# Designing a minibinder against a Corynebacterium glucose transporter

Our target comes from the glucose-specific EIICBA component of the Corynebacterium phosphotransferase system, and may be a single domain of it.

The target sequence: MSSKVQAPLAGAVIPMSEVKDEVFASGMVGAGVAVVPEATGTHTVVAPLDGTLQQVLPHAFIVLHESGAGVLVHVGIDTVELEGKGFEVHKAKGEAVRAGEPVVTIDAAAVSAAGYDLTCPVVAMQGTLGEVTSATQVNAGDTLYEVSA

Our starting design, a 94-residue minibinder: QKKLSIKEIFFIAAMEAVIALRDLPGEDDPDYIDYLYDFAQQILELIAEKNPELKEEIDKFKLTKSKVETFALVYGDNEEEKEKAIEKFKELIQ

A model of the two together, with the target as the first chain:
């Protein structure tokens, strides 16, 4: 039984191997794809599947699905260095979420102006990756891939 | 002897850092990522000292706080991988 993992924000879809950080690009932390949003305005990053927020940080969150599948959404690259600047958090660790619920909002213009890559890996950190979208551009809520525990 | 890739070396070093810090305030300590980074860097340096053939690859690897944080988010509670990393680390530094 597999679950659909939805795009947590709009943007271009790139393979995980093209992410400019070896921890993601190598597949070390899991398979998946990344979404590259516009470097303008603000973007609300939503939960990519139903579950419980195992972790919530300004720049990253983990949703654990009842099947045992786990998805990490990392908002930008190296953005832990911002110490929350440019982010607004809407959820707490341990909260239940449905796909599409807002988790964090990023000021993409400010973060990009500070010199940070906005690429957002969407990683199946627990589970097996199934069918992956052929789309090169997505909106929030579009299916990126399937994952099974 | 089988050569370890830099990815395998990083995995071992990052896991040893996670293990070393398991009794400290984790995600609640504002300095946790700094401690994790510093310890992982020290472990990489020890591995390079004990294995001169790996030193060039280790020196080229740019460890960042983001890399160690992401690793800890994914693997911090993975007891099976912790046990494997302990065994591999002992072989590297014997």
């Amino acid at each position: 039984m597999s679950s659909k993992v939805q795009a947590p924000l709009a943007g271009a879809v790139i393979p995980m191997s093209e992410v400019k950080d070896e921890v993601f690009a190598s597949g070390m932390v899991g398979a998946g794809v990344a979404v590259v949003p516009e470097a303008t305005g603000t973007h609300t990053v939503v939960a990519p599947l139903d579950g419980t927020l195992q972790q919530v940080l300004p720049h990253a969150f983990i949703v654990l699905h009842e099947s045992g599948a786990g998805v990490l959404v990392h908002v930008g690259i190296d953005t832990v260095e911002l110490e929350g600047k440019g982010f607004e958090v809407h959820k707490a660790k341990g909260e239940a979420v449905r796909a599409g619920e807002p988790v964090v909002t990023i000021d993409a213009a400010a973060v990009s102006a500070a010199g940070y890559d906005l690429t957002c890996p969407v990683v199946a950190m627990q589970g097996t990756l199934g069918e992956v979208t052929s789309a090169t551009q997505v909106n929030a809520g579009d299916t990126l891939y399937e994952v099974s525990a | 002897q089988k050569k370890l890739s830099i990815k395998e070396i990083f995995f071992i070093a990052a896991m040893e850092a996670v293990i070393a810090l398991r009794d400290l305030p984790g995600e609640d300590d504002p300095d946790y990522i700094d401690y994790l980074y510093d310890f992982a860097q020290q472990i990489l340096e020890l591995i390079a000292e004990k294995n001169p053939e790996l030193k060039e690859e280790i020196d080229k690897f740019k460890l960042t706080k983001s890399k160690v944080e992401t690793f800890a988010l994914v693997y911090g509670d993975n007891e099976e991988e912790k046990e494997k990393a302990i065994e591999k680390f002992k072989e590297l530094i014997q």

The binder rests mainly on its fourth helix. There T70, F71, L73, V74 and Y75 cover a greasy patch formed by the target's V23, F24, M28, V29, L57 and M125. Along the edge, binder K67 makes a salt bridge with target E22, and binder E69 hydrogen-bonds to target H59. From the first helix, K7, F10 and F11 gather around the target's M28.

Every structure and every effect on binding here is a model's prediction, and none has been measured. Each trial makes replacements in the best design so far, which we call the parent sequence.

## Trial 1

F71H/Y75F is predicted to impair binding severely. In the parent sequence, both binder rings lie against the target's M28, and Y75 also hydrogen-bonds to its backbone. Histidine is more polar, and phenylalanine cannot make that bond. The model finds no reliable placement for the variant, so we cannot say which change matters.

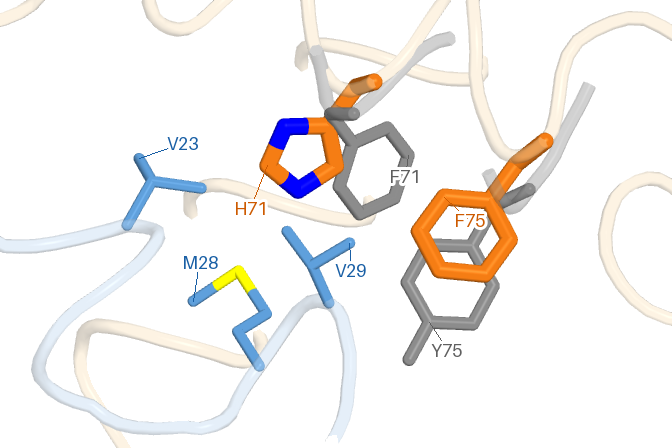
F71H/Y75F near target V23, M28 and V29, with old side chains gray, new ones orange and target residues blue. Dashes in these pictures mark polar contacts in a single prediction; some don't hold up in repeat predictions, and the text doesn't count them.

## Trial 2

With E69L/V74P, the design is far less likely to bind, by the model, and its position becomes uncertain. Leucine cannot keep the binder's hydrogen bond to target H59. Proline, lacking a backbone NH, may distort the helix just where V74 meets the target's V29 and M125.

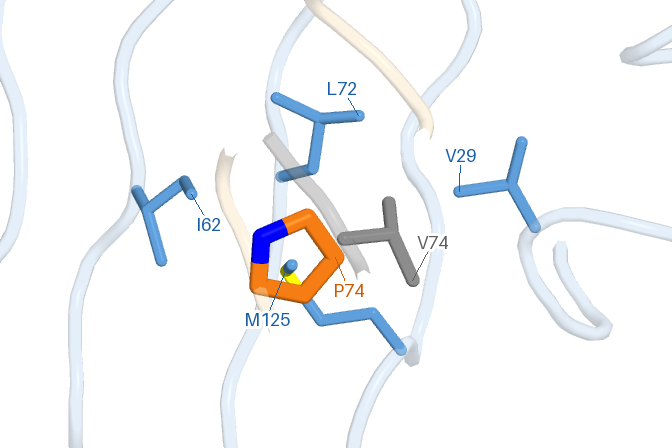
V74P beside target V29, I62, L72 and M125.

## Trial 3

Q41N/E69S brings a large predicted loss of binding. Binder position 41 has no lasting contact before or after. At 69, serine loses the bond to target H59 and only grazes target V80, probably because it is too short. The binder's first helix also gives up some contact.

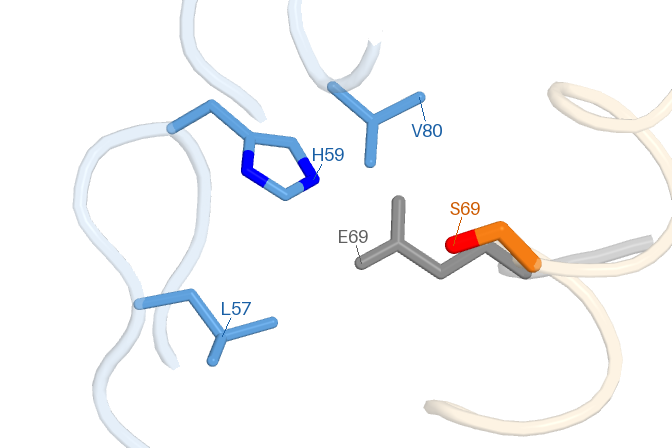
E69S near target L57, H59 and V80.

## Trial 4

F71L/L73A makes binding much less likely, by the model, with no dependable docking. Both replacements shrink hydrophobic side chains, one facing the target's M28 and the other its L57. Too little greasy surface may remain, though this pair cannot separate the two effects.

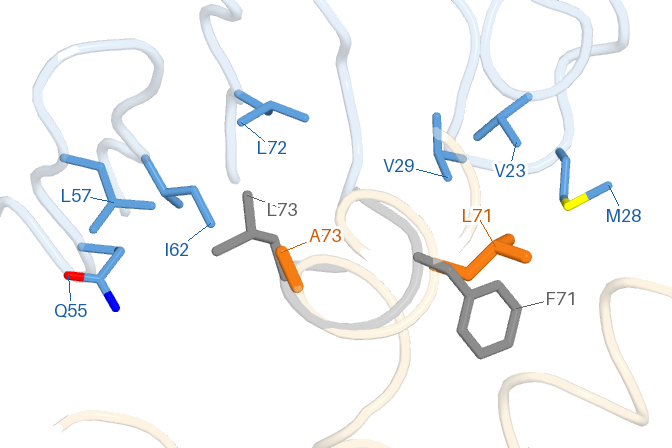
F71L/L73A laid onto the earlier design's pose, near target M28, V29, L57 and I62.

## Trial 5

For K67E/L73F, the model predicts badly impaired binding and cannot settle on an arrangement. Glutamate puts a negative charge where the binder's lysine paired with target E22, next to target D21. Phenylalanine may also be too bulky beside target L57.

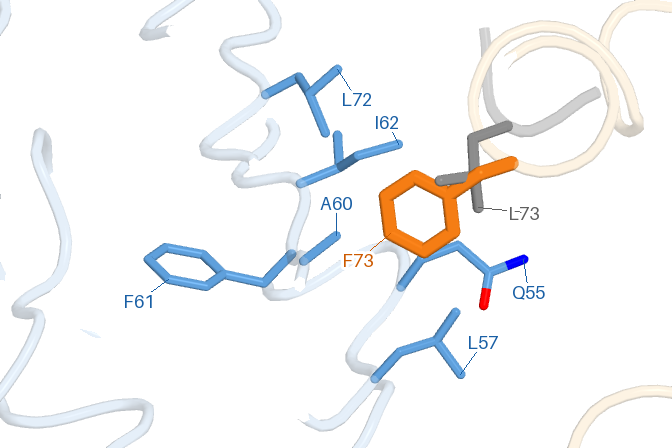
L73F among target Q55, L57, A60 and I62.

## Trial 6

F10V/T70V is less likely to bind, by the model. The binder's V70 keeps threonine's partners, target V23, F24 and V29, as its similar shape would suggest. The small V10 no longer reaches target V23 or M28, and binder F11 leaves M28 too. That lost cover is a possible cause.

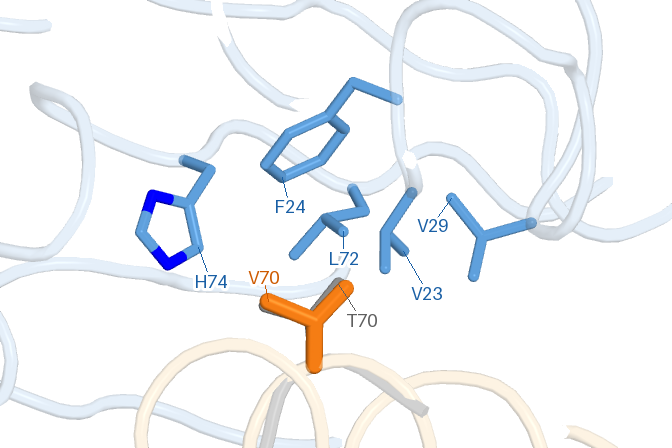
T70V facing target V23, F24 and V29.

## Trial 7

Next comes F11E/E69I, which is predicted to impair binding. The binder's E11 still touches target M28, but offers a charge to a greasy side chain. Binder I69 keeps target V80 and loses H59. Either change could account for the decline.

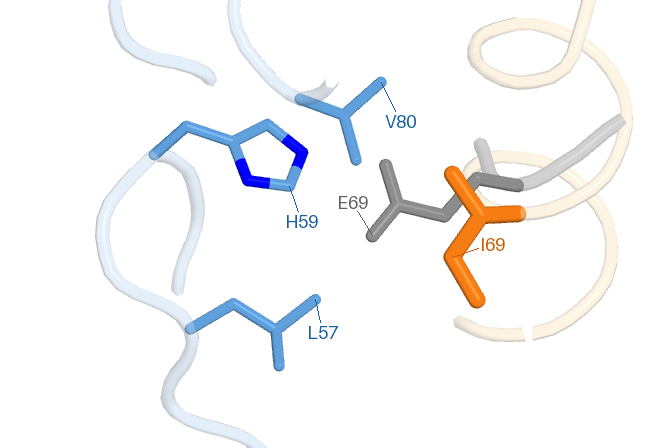
E69I near target L57, H59 and V80.

## Trial 8

S66D/K67D lowers the predicted likelihood of binding. The binder's D66 gains hydrogen bonds to target H74 and the backbone of target D78, yet sits close to D78's negative charge. Binder D67 loses the salt bridge and lies near target D21. Repulsion on this acidic rim plausibly outweighs the new bonds.

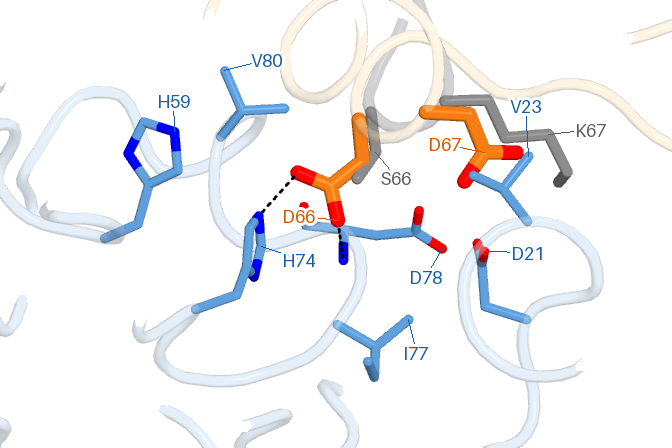
S66D/K67D near target D21, V23, H74, D78 and V80.

## Trial 9

F71L/N78S is predicted to improve binding. Leucine keeps the contact with target M28, while binder position 78 makes no steady contact either way. Elsewhere, binder K65 reaches target V80 and forms a salt bridge with target E81, as binder F10 and F11 draw back.

Neither replacement earns the credit alone, but leucine can evidently serve at 71, which casts suspicion on L73A in trial 4. This variant becomes the parent sequence.

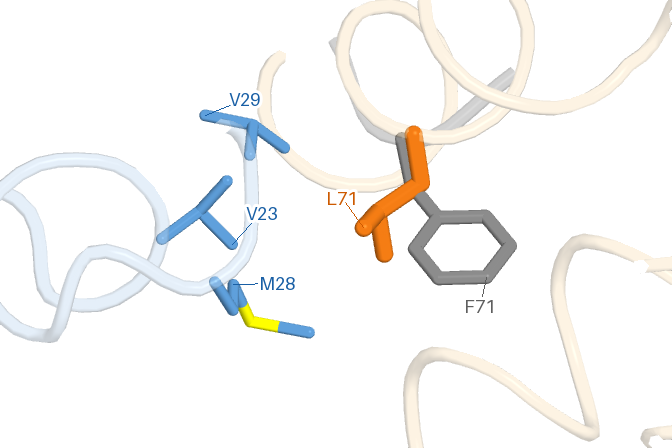
F71L beside target V23, M28 and V29.

## Trial 10

K67Q/E69D leaves predicted binding about the same. At 67, the binder trades salt bridges with target D21 and E22 for a hydrogen bond to D21. The shorter acid at 69 still bonds to target H59, although binder K65 loses its contacts. Keeping both polar links may explain the tolerance, and the parent sequence stays.

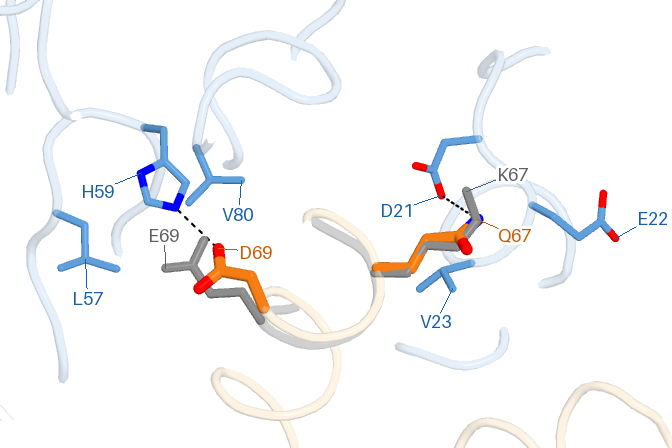
K67Q/E69D near target D21, E22, H59 and V80.

## Trial 11

S5T/E69R/T70L/L71T is far less likely to bind, by the model, and has no trustworthy placement. Binder S5 had no steady contact. The other replacements reverse the charge facing target H59, add bulk against target F24, and put a small polar group by target M28. Any of them could be disruptive.

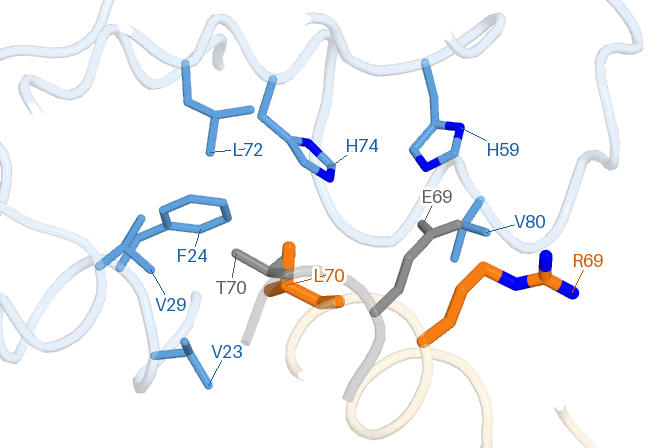
E69R/T70L near target V23, F24, V29, H59 and V80.

## Trial 12

The model expects F11Y/D77N to impair binding. Binder residue 11 only brushes target M28, with either ring. Asparagine at 77 loses the aspartate's hydrogen bond to target Q54, and the salt bridge from binder K65 disappears. These losses may contribute.

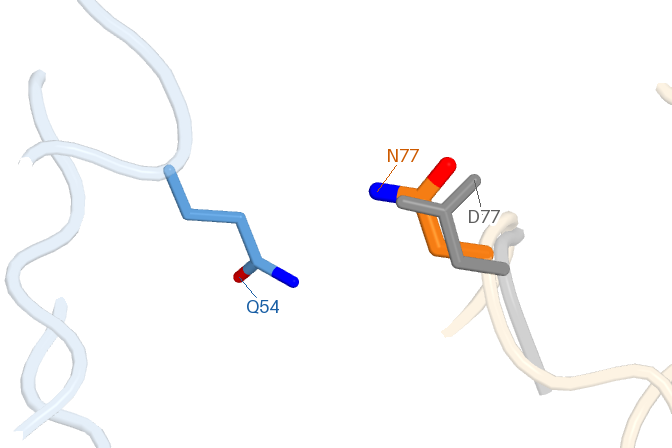
D77N beside target Q54.

## Trial 13

G26S/K67Q is more likely to bind, by the model. Glutamine again hydrogen-bonds to target D21 and leans on target V23, so this site does not seem to need a positive charge. The binder's new S26 has no steady target contact.

Compared with trial 10, this variant keeps E69 and adds the serine, and either difference could matter. We carry both replacements forward in the parent sequence.

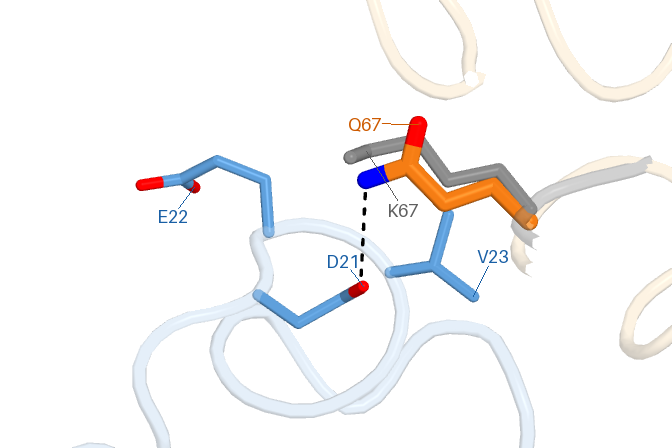
K67Q near target D21, E22 and V23.

## Trial 14

Under K7L/F11Y/D31E/K65F, predicted binding falls sharply. Binder L7 keeps target M28 but leaves target S26, while binder positions 11 and 31 still make little or no contact. Phenylalanine at 65 touches target V80 but cannot pair with target E81, and binder T70 loses target V29. With four changes, the cause remains open.

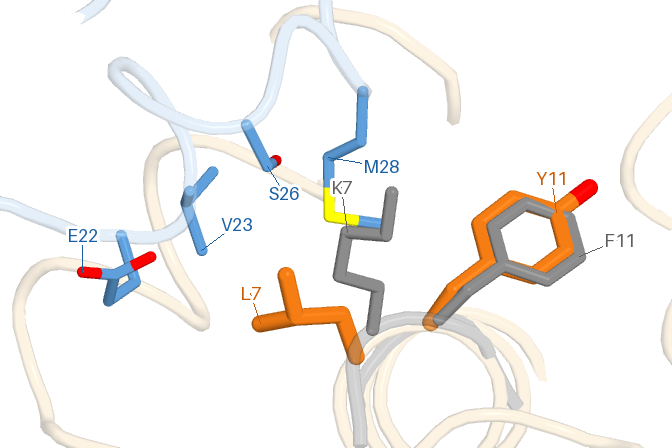
K7L/F11Y near target E22, V23, S26 and M28.

## Trial 15

V74R/D77T is predicted to impair binding greatly. The binder's arginine adds hydrogen bonds to the backbone of target V29 and M125, while its threonine barely reaches target Q54. Binder K65 loses its contacts. The new bonds may not repay the cost of placing a charge on a hydrophobic patch.

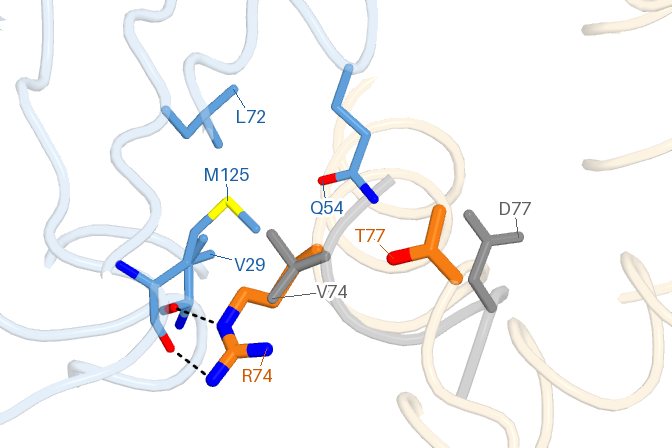
V74R/D77T near target V29, Q54, L72 and M125.

## Trial 16

With F11Y/E81K, binding becomes much less likely, by the model. Binder Y11 has no steady contact, and the binder's new K81 just skims target Q126. Binder K65 again lets go of target V80 and E81. These modest changes do not readily explain so large a drop.

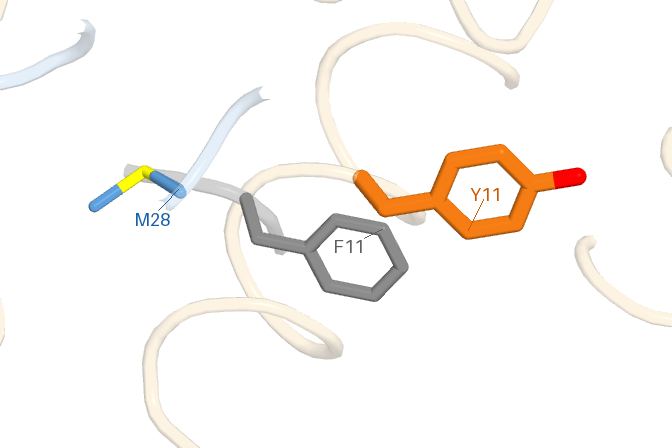
F11Y near target M28.

## Trial 17

D77N/E81K also comes with a steep predicted loss. Yet binder N77 now meets target Q54 and I62, and binder K81 meets target M125, while binder K65 disengages. Both variants carrying E81K fare badly, so that charge reversal is a suspect, though it is never tested alone.

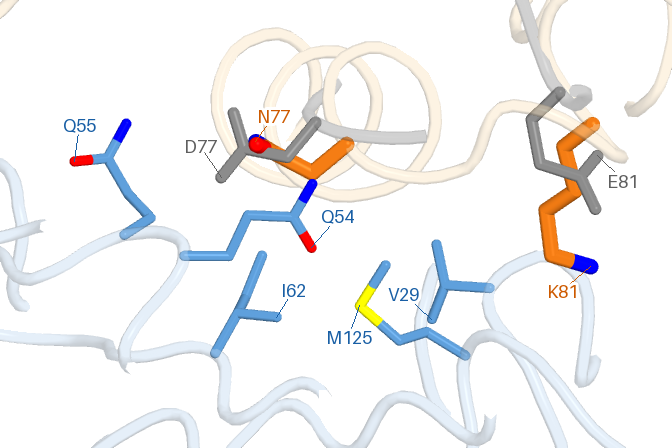
D77N/E81K near target Q54, I62 and M125, with the old binder laid onto the new pose.

## Trial 18

K7L/F11Y/Y75F/D77N is predicted to improve binding. Binder L7 lies against target E22 and M28. Binder F75 keeps target V29 but gives up M28 and its backbone bond, while Y11 and N77 touch only lightly. Binder E27 gains a salt bridge with target K93, as binder K65 loses its bridge to target E81.

Each of these replacements has appeared in a losing variant, so their effects seem to depend on context. The hydroxyl at 75 looks dispensable, which points toward F71H in trial 1. This variant becomes the parent sequence.

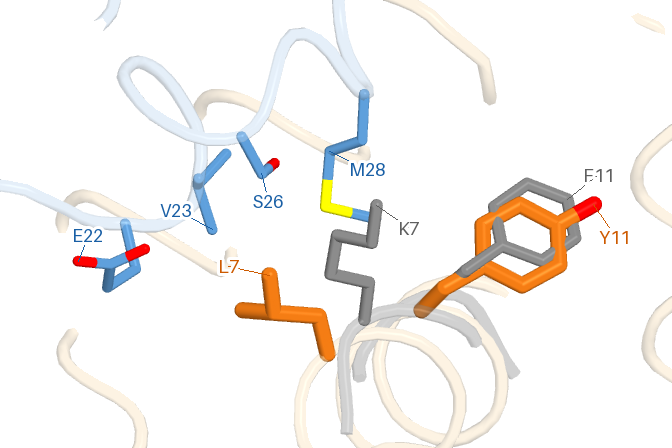
K7L/F11Y near target E22, V23, S26 and M28.

## What this target wants

The best design is that of trial 18, carrying K7L/F11Y/G26S/K67Q/F71L/Y75F/D77N/N78S. It is far more likely to bind than the starting design, by the model, and its interface is predicted with confidence.

Its sequence: QKKLSILEIFYIAAMEAVIALRDLPSEDDPDYIDYLYDFAQQILELIAEKNPELKEEIDKFKLTKSQVETLALVFGNSEEEKEKAIEKFKELIQ

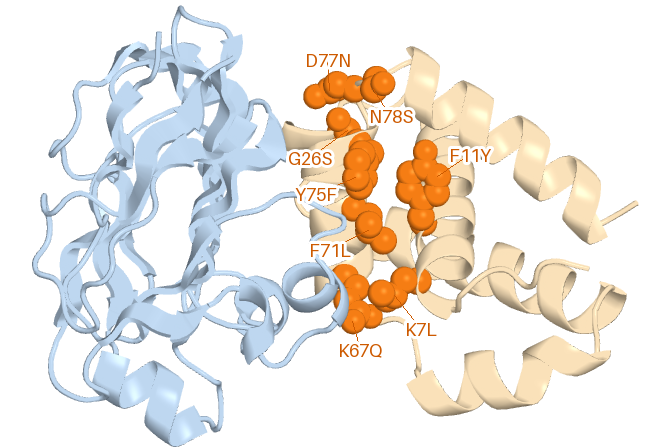
The final complex, with the target pale blue, the binder pale orange and side chains that differ from the start as orange spheres.

The predictions favor a fourth helix with a largely hydrophobic center. That means a compact T70 against target F24 and V29, L71 against V23 and M28, L73 against L57, V74 against V29 and M125, and an aromatic ring at 75 over V29. Leucine at binder position 7 adds cover for target M28.

Around that center, they favor matched polar partners: glutamine or lysine at binder position 67 for target D21, and an acid at 69 for target H59. Binder E27 pairs with target K93 in the best design, while the salt bridge from binder K65 appears optional.

They disfavor acids at binder positions 66 and 67, polar residues at 71, alanine or phenylalanine at 73, proline or arginine at 74, lysine at 81, and loss of the acid at 69. Since all these replacements came in combinations, each warning is an inference.